The target is a Fis family transcriptional regulator from Vibrio.

Target sequence: MKKSDKKLDNQIRTELTELCDFATETCEGFTWLTHLVDYSRFPSSLKIVFVFDTNTNLVSFSDSTAEQELMRQLAKQLSFINITPKELLSHVRYDTEEACSNEHQGKWAKRLS

Starting binder: EEEEEEKGRLYLKAFGITMPVEDENGKDYVDFYAEYYIDDDMSEEEIEKILDELDEEMQEFFKKARELQ

All structures and binding effects described here are computed, not measured.

## Design 1: position 58

The binder takes phenylalanine in place of Met58, a helix residue that packs against the target's Trp108 and Ala109. Predicted binding is unchanged, and the starting binder remains the incumbent. The ring touches the same residues, suggesting that either hydrophobic side chain serves here.

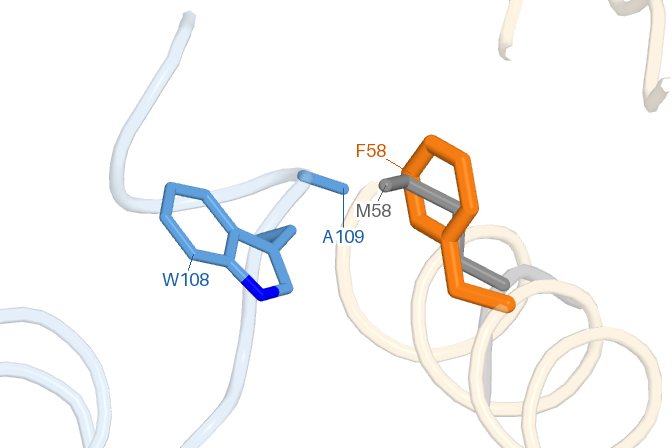
Phenylalanine in place of Met58 beside Trp108 and Ala109, with the old side chain gray, the new one orange and target residues blue. In every panel, a dashed line is a polar contact in that particular model; the text counts only contacts that most of the models share.

## Design 2: position 15

Leucine goes in place of Phe15, which reaches from the binder's first strand to the target's Leu36 and Leu112. Predicted binding is improved, making this the incumbent. Leucine keeps Leu36 but loses Leu112. A smaller side chain may fit more comfortably, though the contacts alone do not explain the gain.

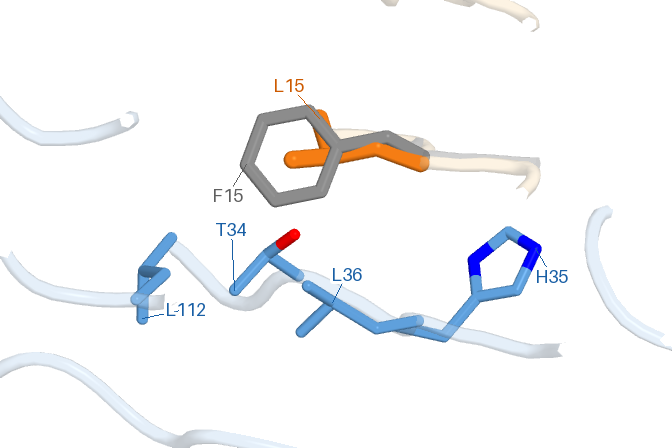
Leucine in place of Phe15, with target Thr34, His35, Leu36 and Leu112.

## Design 3: positions 14 and 58

This design has serine in place of Ala14, whose backbone hydrogen-bonds to target Val37, and glutamate in place of Met58, beside target Trp108 and Ala109. The pair reduces predicted binding and is dropped.

Ser14 now meets the target's Arg13 and Thr34 instead of Val37, while Glu58 only grazes its old partners. Shifted strand pairing or a charge at a hydrophobic patch could each be responsible.

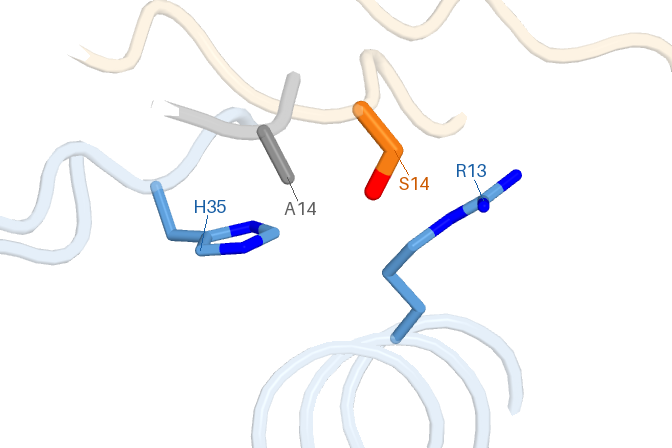
Serine in place of Ala14 near target Arg13 and His35, with the old binder overlaid on the new pose.

## Design 4: position 17

Valine stands in place of Ile17, a first-strand residue resting on target Trp32. Predicted binding is unchanged, so the incumbent stays. Valine preserves that contact, although binder Tyr29 loses target Cys20 and Asp21. Both side chains branch at the beta carbon, a shape that generally suits strands.

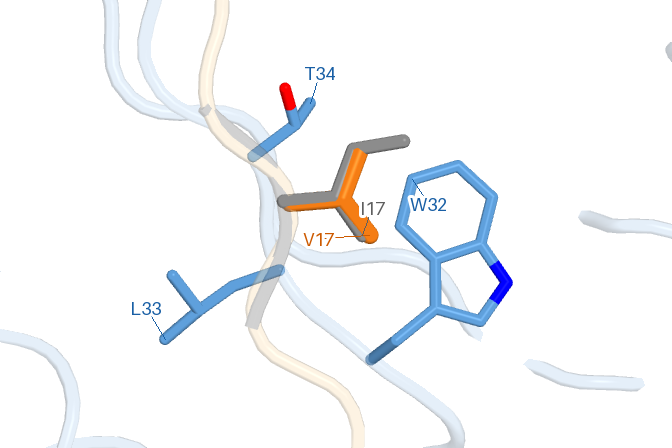
Valine in place of Ile17, with target Trp32, Leu33 and Thr34.

## Design 5: positions 12 and 48

The mutations are phenylalanine in place of Leu12, which touches target Met1 from the first strand, and glutamine in place of Glu48, which forms a salt bridge from the helix to target Lys110. Predicted binding holds level, and neither is kept.

Phe12 lies against the target's Leu36, Val37 and Lys47, while neutral Gln48 gives up the bridge. The effects may cancel, or both may be small.

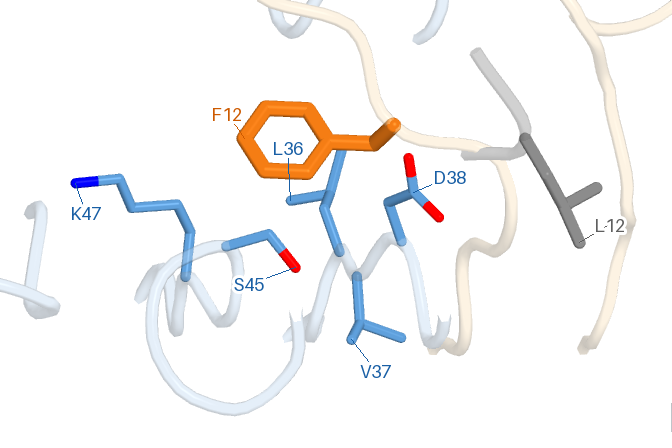
Phenylalanine in place of Leu12 near target Leu36, Val37, Asp38 and Lys47, with the old binder overlaid on the new pose.

## Design 6: position 11

Phenylalanine goes in place of Tyr11, a first-strand residue that brushes target Asp38 and Arg41. With predicted binding unchanged, the incumbent stands. Phe11 has no lasting contact with the target, so the missing hydroxyl probably contributed little.

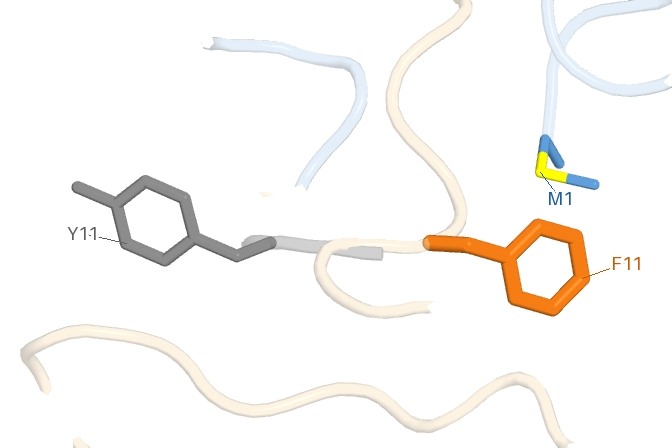
Phenylalanine in place of Tyr11 with target Met1, the old binder overlaid on the new pose.

## Design 7: positions 11 and 27

The binder receives leucine in place of the peripheral Tyr11 and leucine in place of Lys27, a second-strand residue salt-bridged to target Asp21. Predicted binding is unaffected, and both are set aside. Leu11 skims target Ser40, and Leu27 settles on target Thr24. Exposed salt bridges compete with water, which may make this one easy to trade for packing.

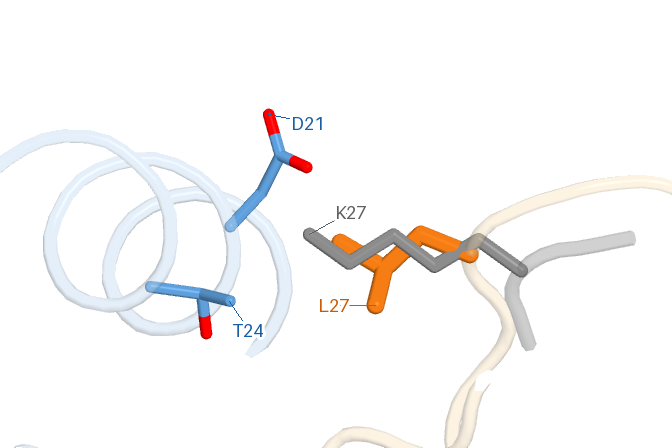
Leucine in place of Lys27, with target Asp21 and Thr24.

## Design 8: position 14

Here phenylalanine stands in place of Ala14, the backbone partner of target Val37. Predicted binding is unchanged, leaving the incumbent in place. The hydrogen bond survives, and the ring reaches the target's Met1, Asp9, Val37 and Tyr39, while binder Asp31 loses a salt bridge to target Arg13. There is apparently room for bulk, but no net reward.

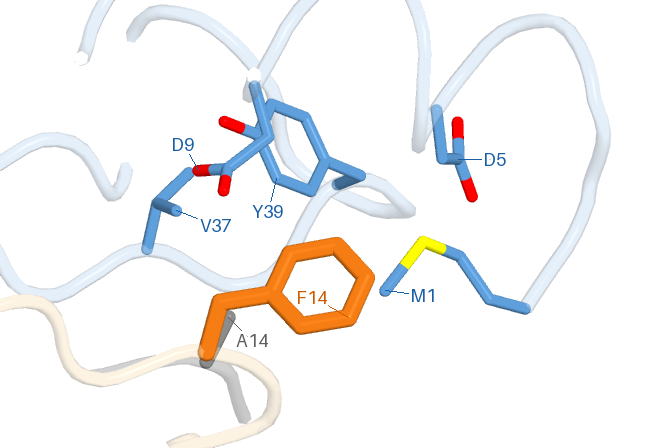
Phenylalanine in place of Ala14, with target Met1, Asp9, Val37 and Tyr39.

## Design 9: positions 9 and 33

Tyrosine goes in place of Arg9, a loop residue near the like-charged target Arg41, and tryptophan in place of Tyr33, which leans from the second strand onto target Arg13. Predicted binding stays the same, and neither mutation is retained.

Tyr9 finds no stable partner. Trp33 keeps Arg13, adds target Met1 and hydrogen-bonds to target Asp9, while binder Tyr29 loses target Cys20. Removing the like charge and enlarging the ring seem to offer little overall.

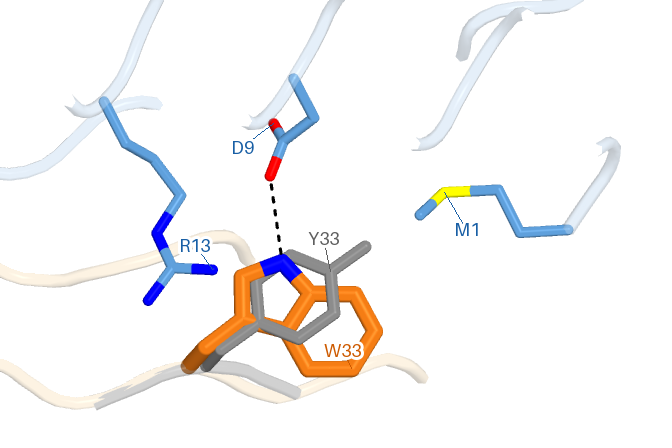
Tryptophan in place of Tyr33, with target Met1, Asp9 and Arg13.

## Design 10: positions 14 and 52

This design carries leucine in place of Ala14, opposite target Val37, and glutamate in place of Asp52, a helix residue salt-bridged to target Lys110. Predicted binding is again unchanged, and the incumbent stays.

Leu14 keeps the backbone bond and packs on the target's Met1, Asp9, His35 and Val37. Glu52 loses the bridge despite having the same charge, perhaps because its longer side chain places that charge differently.

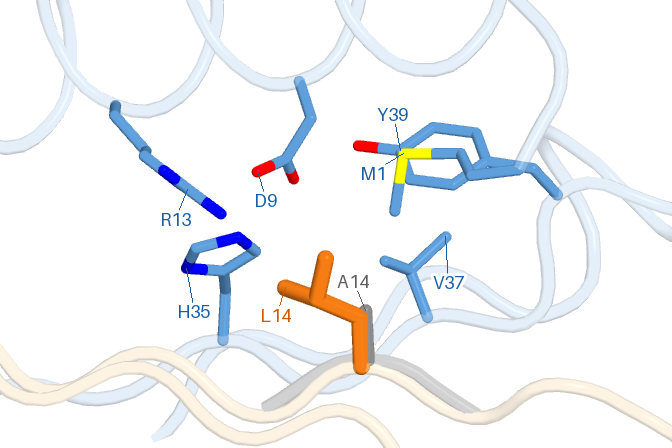
Leucine in place of Ala14, with target Met1, Asp9, His35 and Val37.

## Design 11: positions 13 and 48

Phenylalanine stands in place of Lys13, a first-strand residue grazing target Val37, and glutamine in place of Glu48, the partner of target Lys110. Predicted binding does not move, so both are discarded.

Phe13 rests on target Asp38, and binder Glu35 gains a salt bridge to target Lys6. The bridge from position 48 disappears again without a net penalty, suggesting it is dispensable.

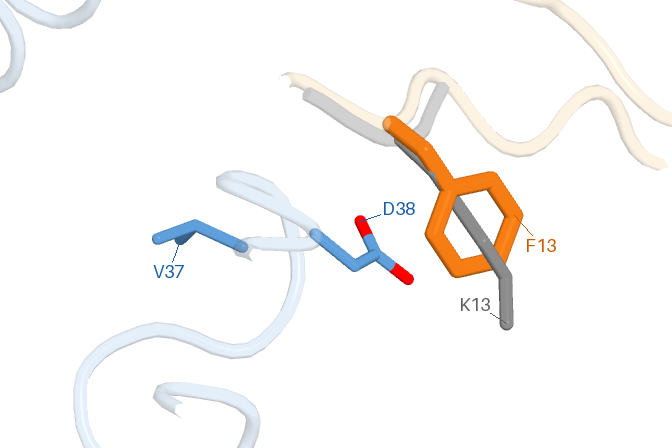
Phenylalanine in place of Lys13, with target Val37 and Asp38.

## Design 12: position 14

Aspartate goes in place of Ala14, whose backbone pairs with target Val37. The mutation improves predicted binding and joins Leu15 in the new incumbent.

Asp14 keeps the backbone bond and touches the target's Met1 and Tyr39, while binder Tyr33 shifts from target Arg13 to Met1. A short polar side chain may suit this site, but phenylalanine reached the same residues without benefit, so the contacts leave the gain unexplained.

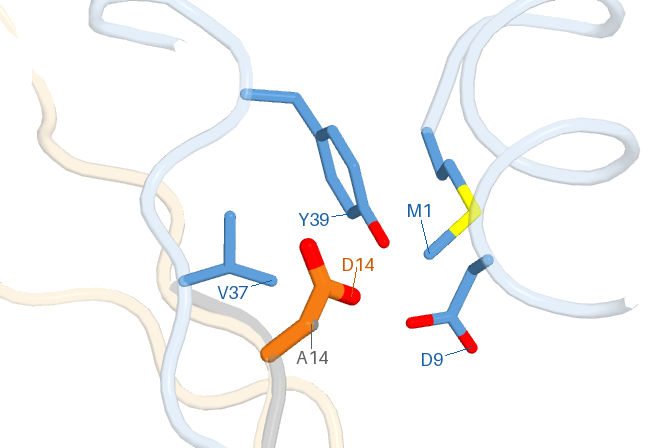
Aspartate in place of Ala14, with target Met1, Asp9, Val37 and Tyr39.

## Design 13: position 55

The binder takes methionine in place of Asp55, a helix residue that touches target Lys107 and Ala109 and hydrogen-bonds to the backbone of target Trp108, Ala109 and Lys110. Predicted binding is sharply reduced, and the mutation is rejected.

No reliable bound arrangement emerges. A carboxylate can cap the exposed backbone NH groups at the start of a helix, as Asp55 probably does here. Methionine cannot substitute in that role.

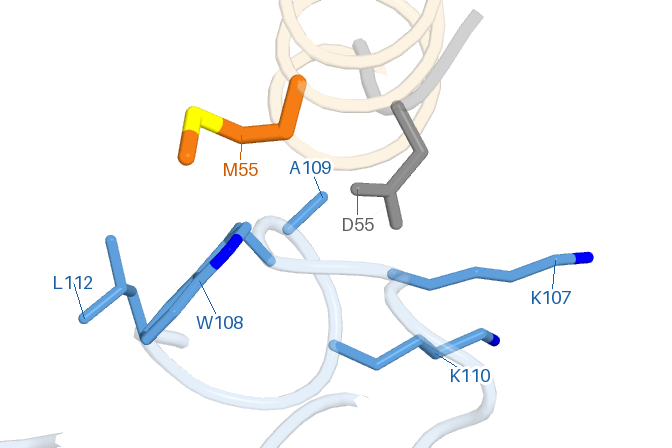
Methionine in place of Asp55, with target Lys107, Trp108, Ala109 and Lys110.

## Design 14: position 17

Methionine stands in place of Ile17, which packs on target Trp32. Predicted binding is greatly reduced, and the incumbent holds. The model cannot dock this binder with confidence. Since valine was tolerated earlier, beta branching may matter more than hydrophobicity alone, perhaps by keeping the strand in shape.

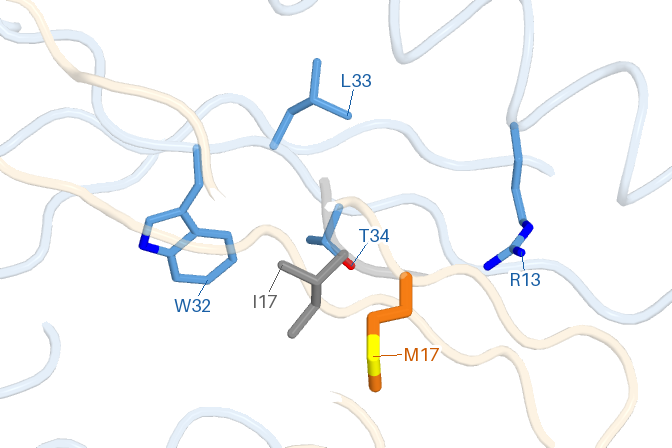
Methionine in place of Ile17 near target Trp32, Leu33 and Thr34, overlaid on the earlier design's pose.

## Design 15: position 36

Phenylalanine goes in place of Tyr36, a second-strand residue in faint contact with target Leu36. Predicted binding drops steeply, so tyrosine stays. The complex has no dependable pose, which such a marginal contact does not explain. The hydroxyl might support the binder's own fold.

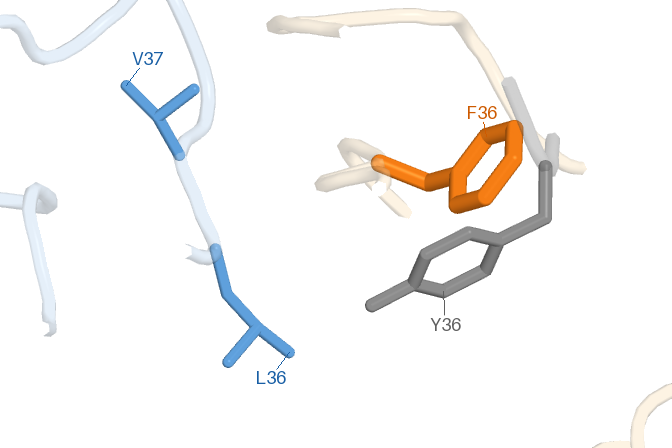
Phenylalanine in place of Tyr36 near target Leu36 and Val37, overlaid on the earlier design's pose.

## Design 16: positions 15 and 55

The mutations are glutamine in place of Leu15, which packs on target Leu36, and methionine in place of Asp55, which bonds to the target backbone from Trp108 to Lys110. Together they leave predicted binding heavily reduced, and both are dropped. The binder's placement is again uncertain. Met55 alone was enough to cause that, so glutamine cannot be judged separately.

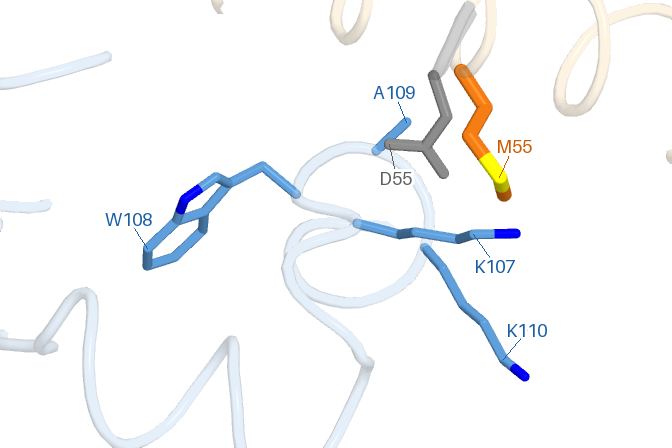
Methionine in place of Asp55, with target Lys107, Trp108, Ala109 and Lys110.

## Design 17: positions 18 and 19

The first strand receives isoleucine in place of Thr18 and phenylalanine in place of Met19. Thr18 packs on the target's Thr17, Cys20 and Leu33 and pairs with the Leu33 backbone, while Met19 rests on target Trp32. Predicted binding is improved, and this becomes the incumbent.

Ile18 keeps threonine's contacts and adds target Leu16, and Phe19 stays on Trp32. Nearby, binder Ile17 and Pro20 gain contacts with target Thr34 and Thr31, respectively, although Asp14 and Glu35 lose target Met1. Fuller hydrophobic packing is a plausible cause, but neither mutation can be credited alone.

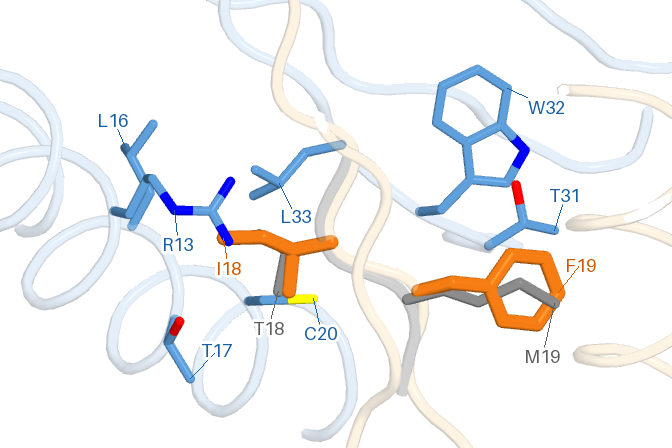
Isoleucine in place of Thr18 and phenylalanine in place of Met19, with target Leu16, Thr17, Cys20, Trp32 and Leu33.

## What the target wants

The best design carries Asp14, Leu15, Ile18 and Phe19. Its interface is modelled with confidence, and its predicted binding is greatly improved over the start.

Final binder: EEEEEEKGRLYLKDLGIIFPVEDENGKDYVDFYAEYYIDDDMSEEEIEKILDELDEEMQEFFKKARELQ

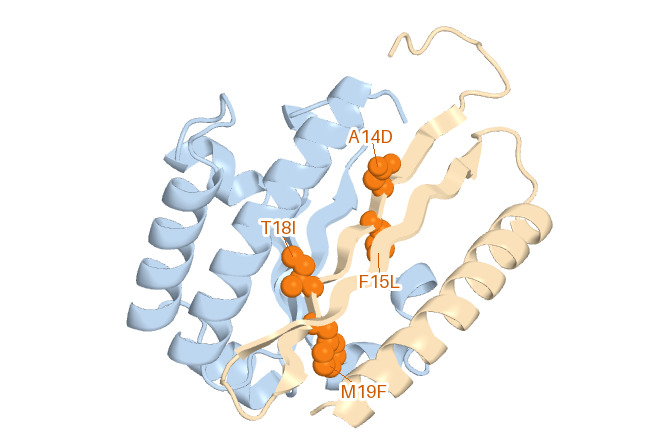
The final complex, with the target pale blue, the binder pale orange and side chains that differ from the start as orange spheres.

The predictions favor a binder strand that extends the target's sheet, with the backbones of positions 14, 16 and 18 bonded to target Val37, His35 and Leu33. Along it, they prefer aspartate at 14, despite the nearby target Asp9, and leucine at 15 against target Leu36. Position 17 suits a beta-branched hydrophobic residue on target Trp32. Isoleucine at 18 and phenylalanine at 19 are favored as a pair, covering the target's Leu16, Cys20, Leu33 and Trp32.

On the binder's helix, the predictions favor Asp55 against the target backbone from Trp108 to Lys110, with hydrophobic neighbors such as Met58 and Phe62 over Trp108. The salt bridges from positions 27, 48 and 52 appear more negotiable, and extra bulk at positions 12 to 14 brings no clear predicted benefit. The changes to avoid are methionine at 17 or 55, phenylalanine at 36, and serine at 14 combined with glutamate at 58.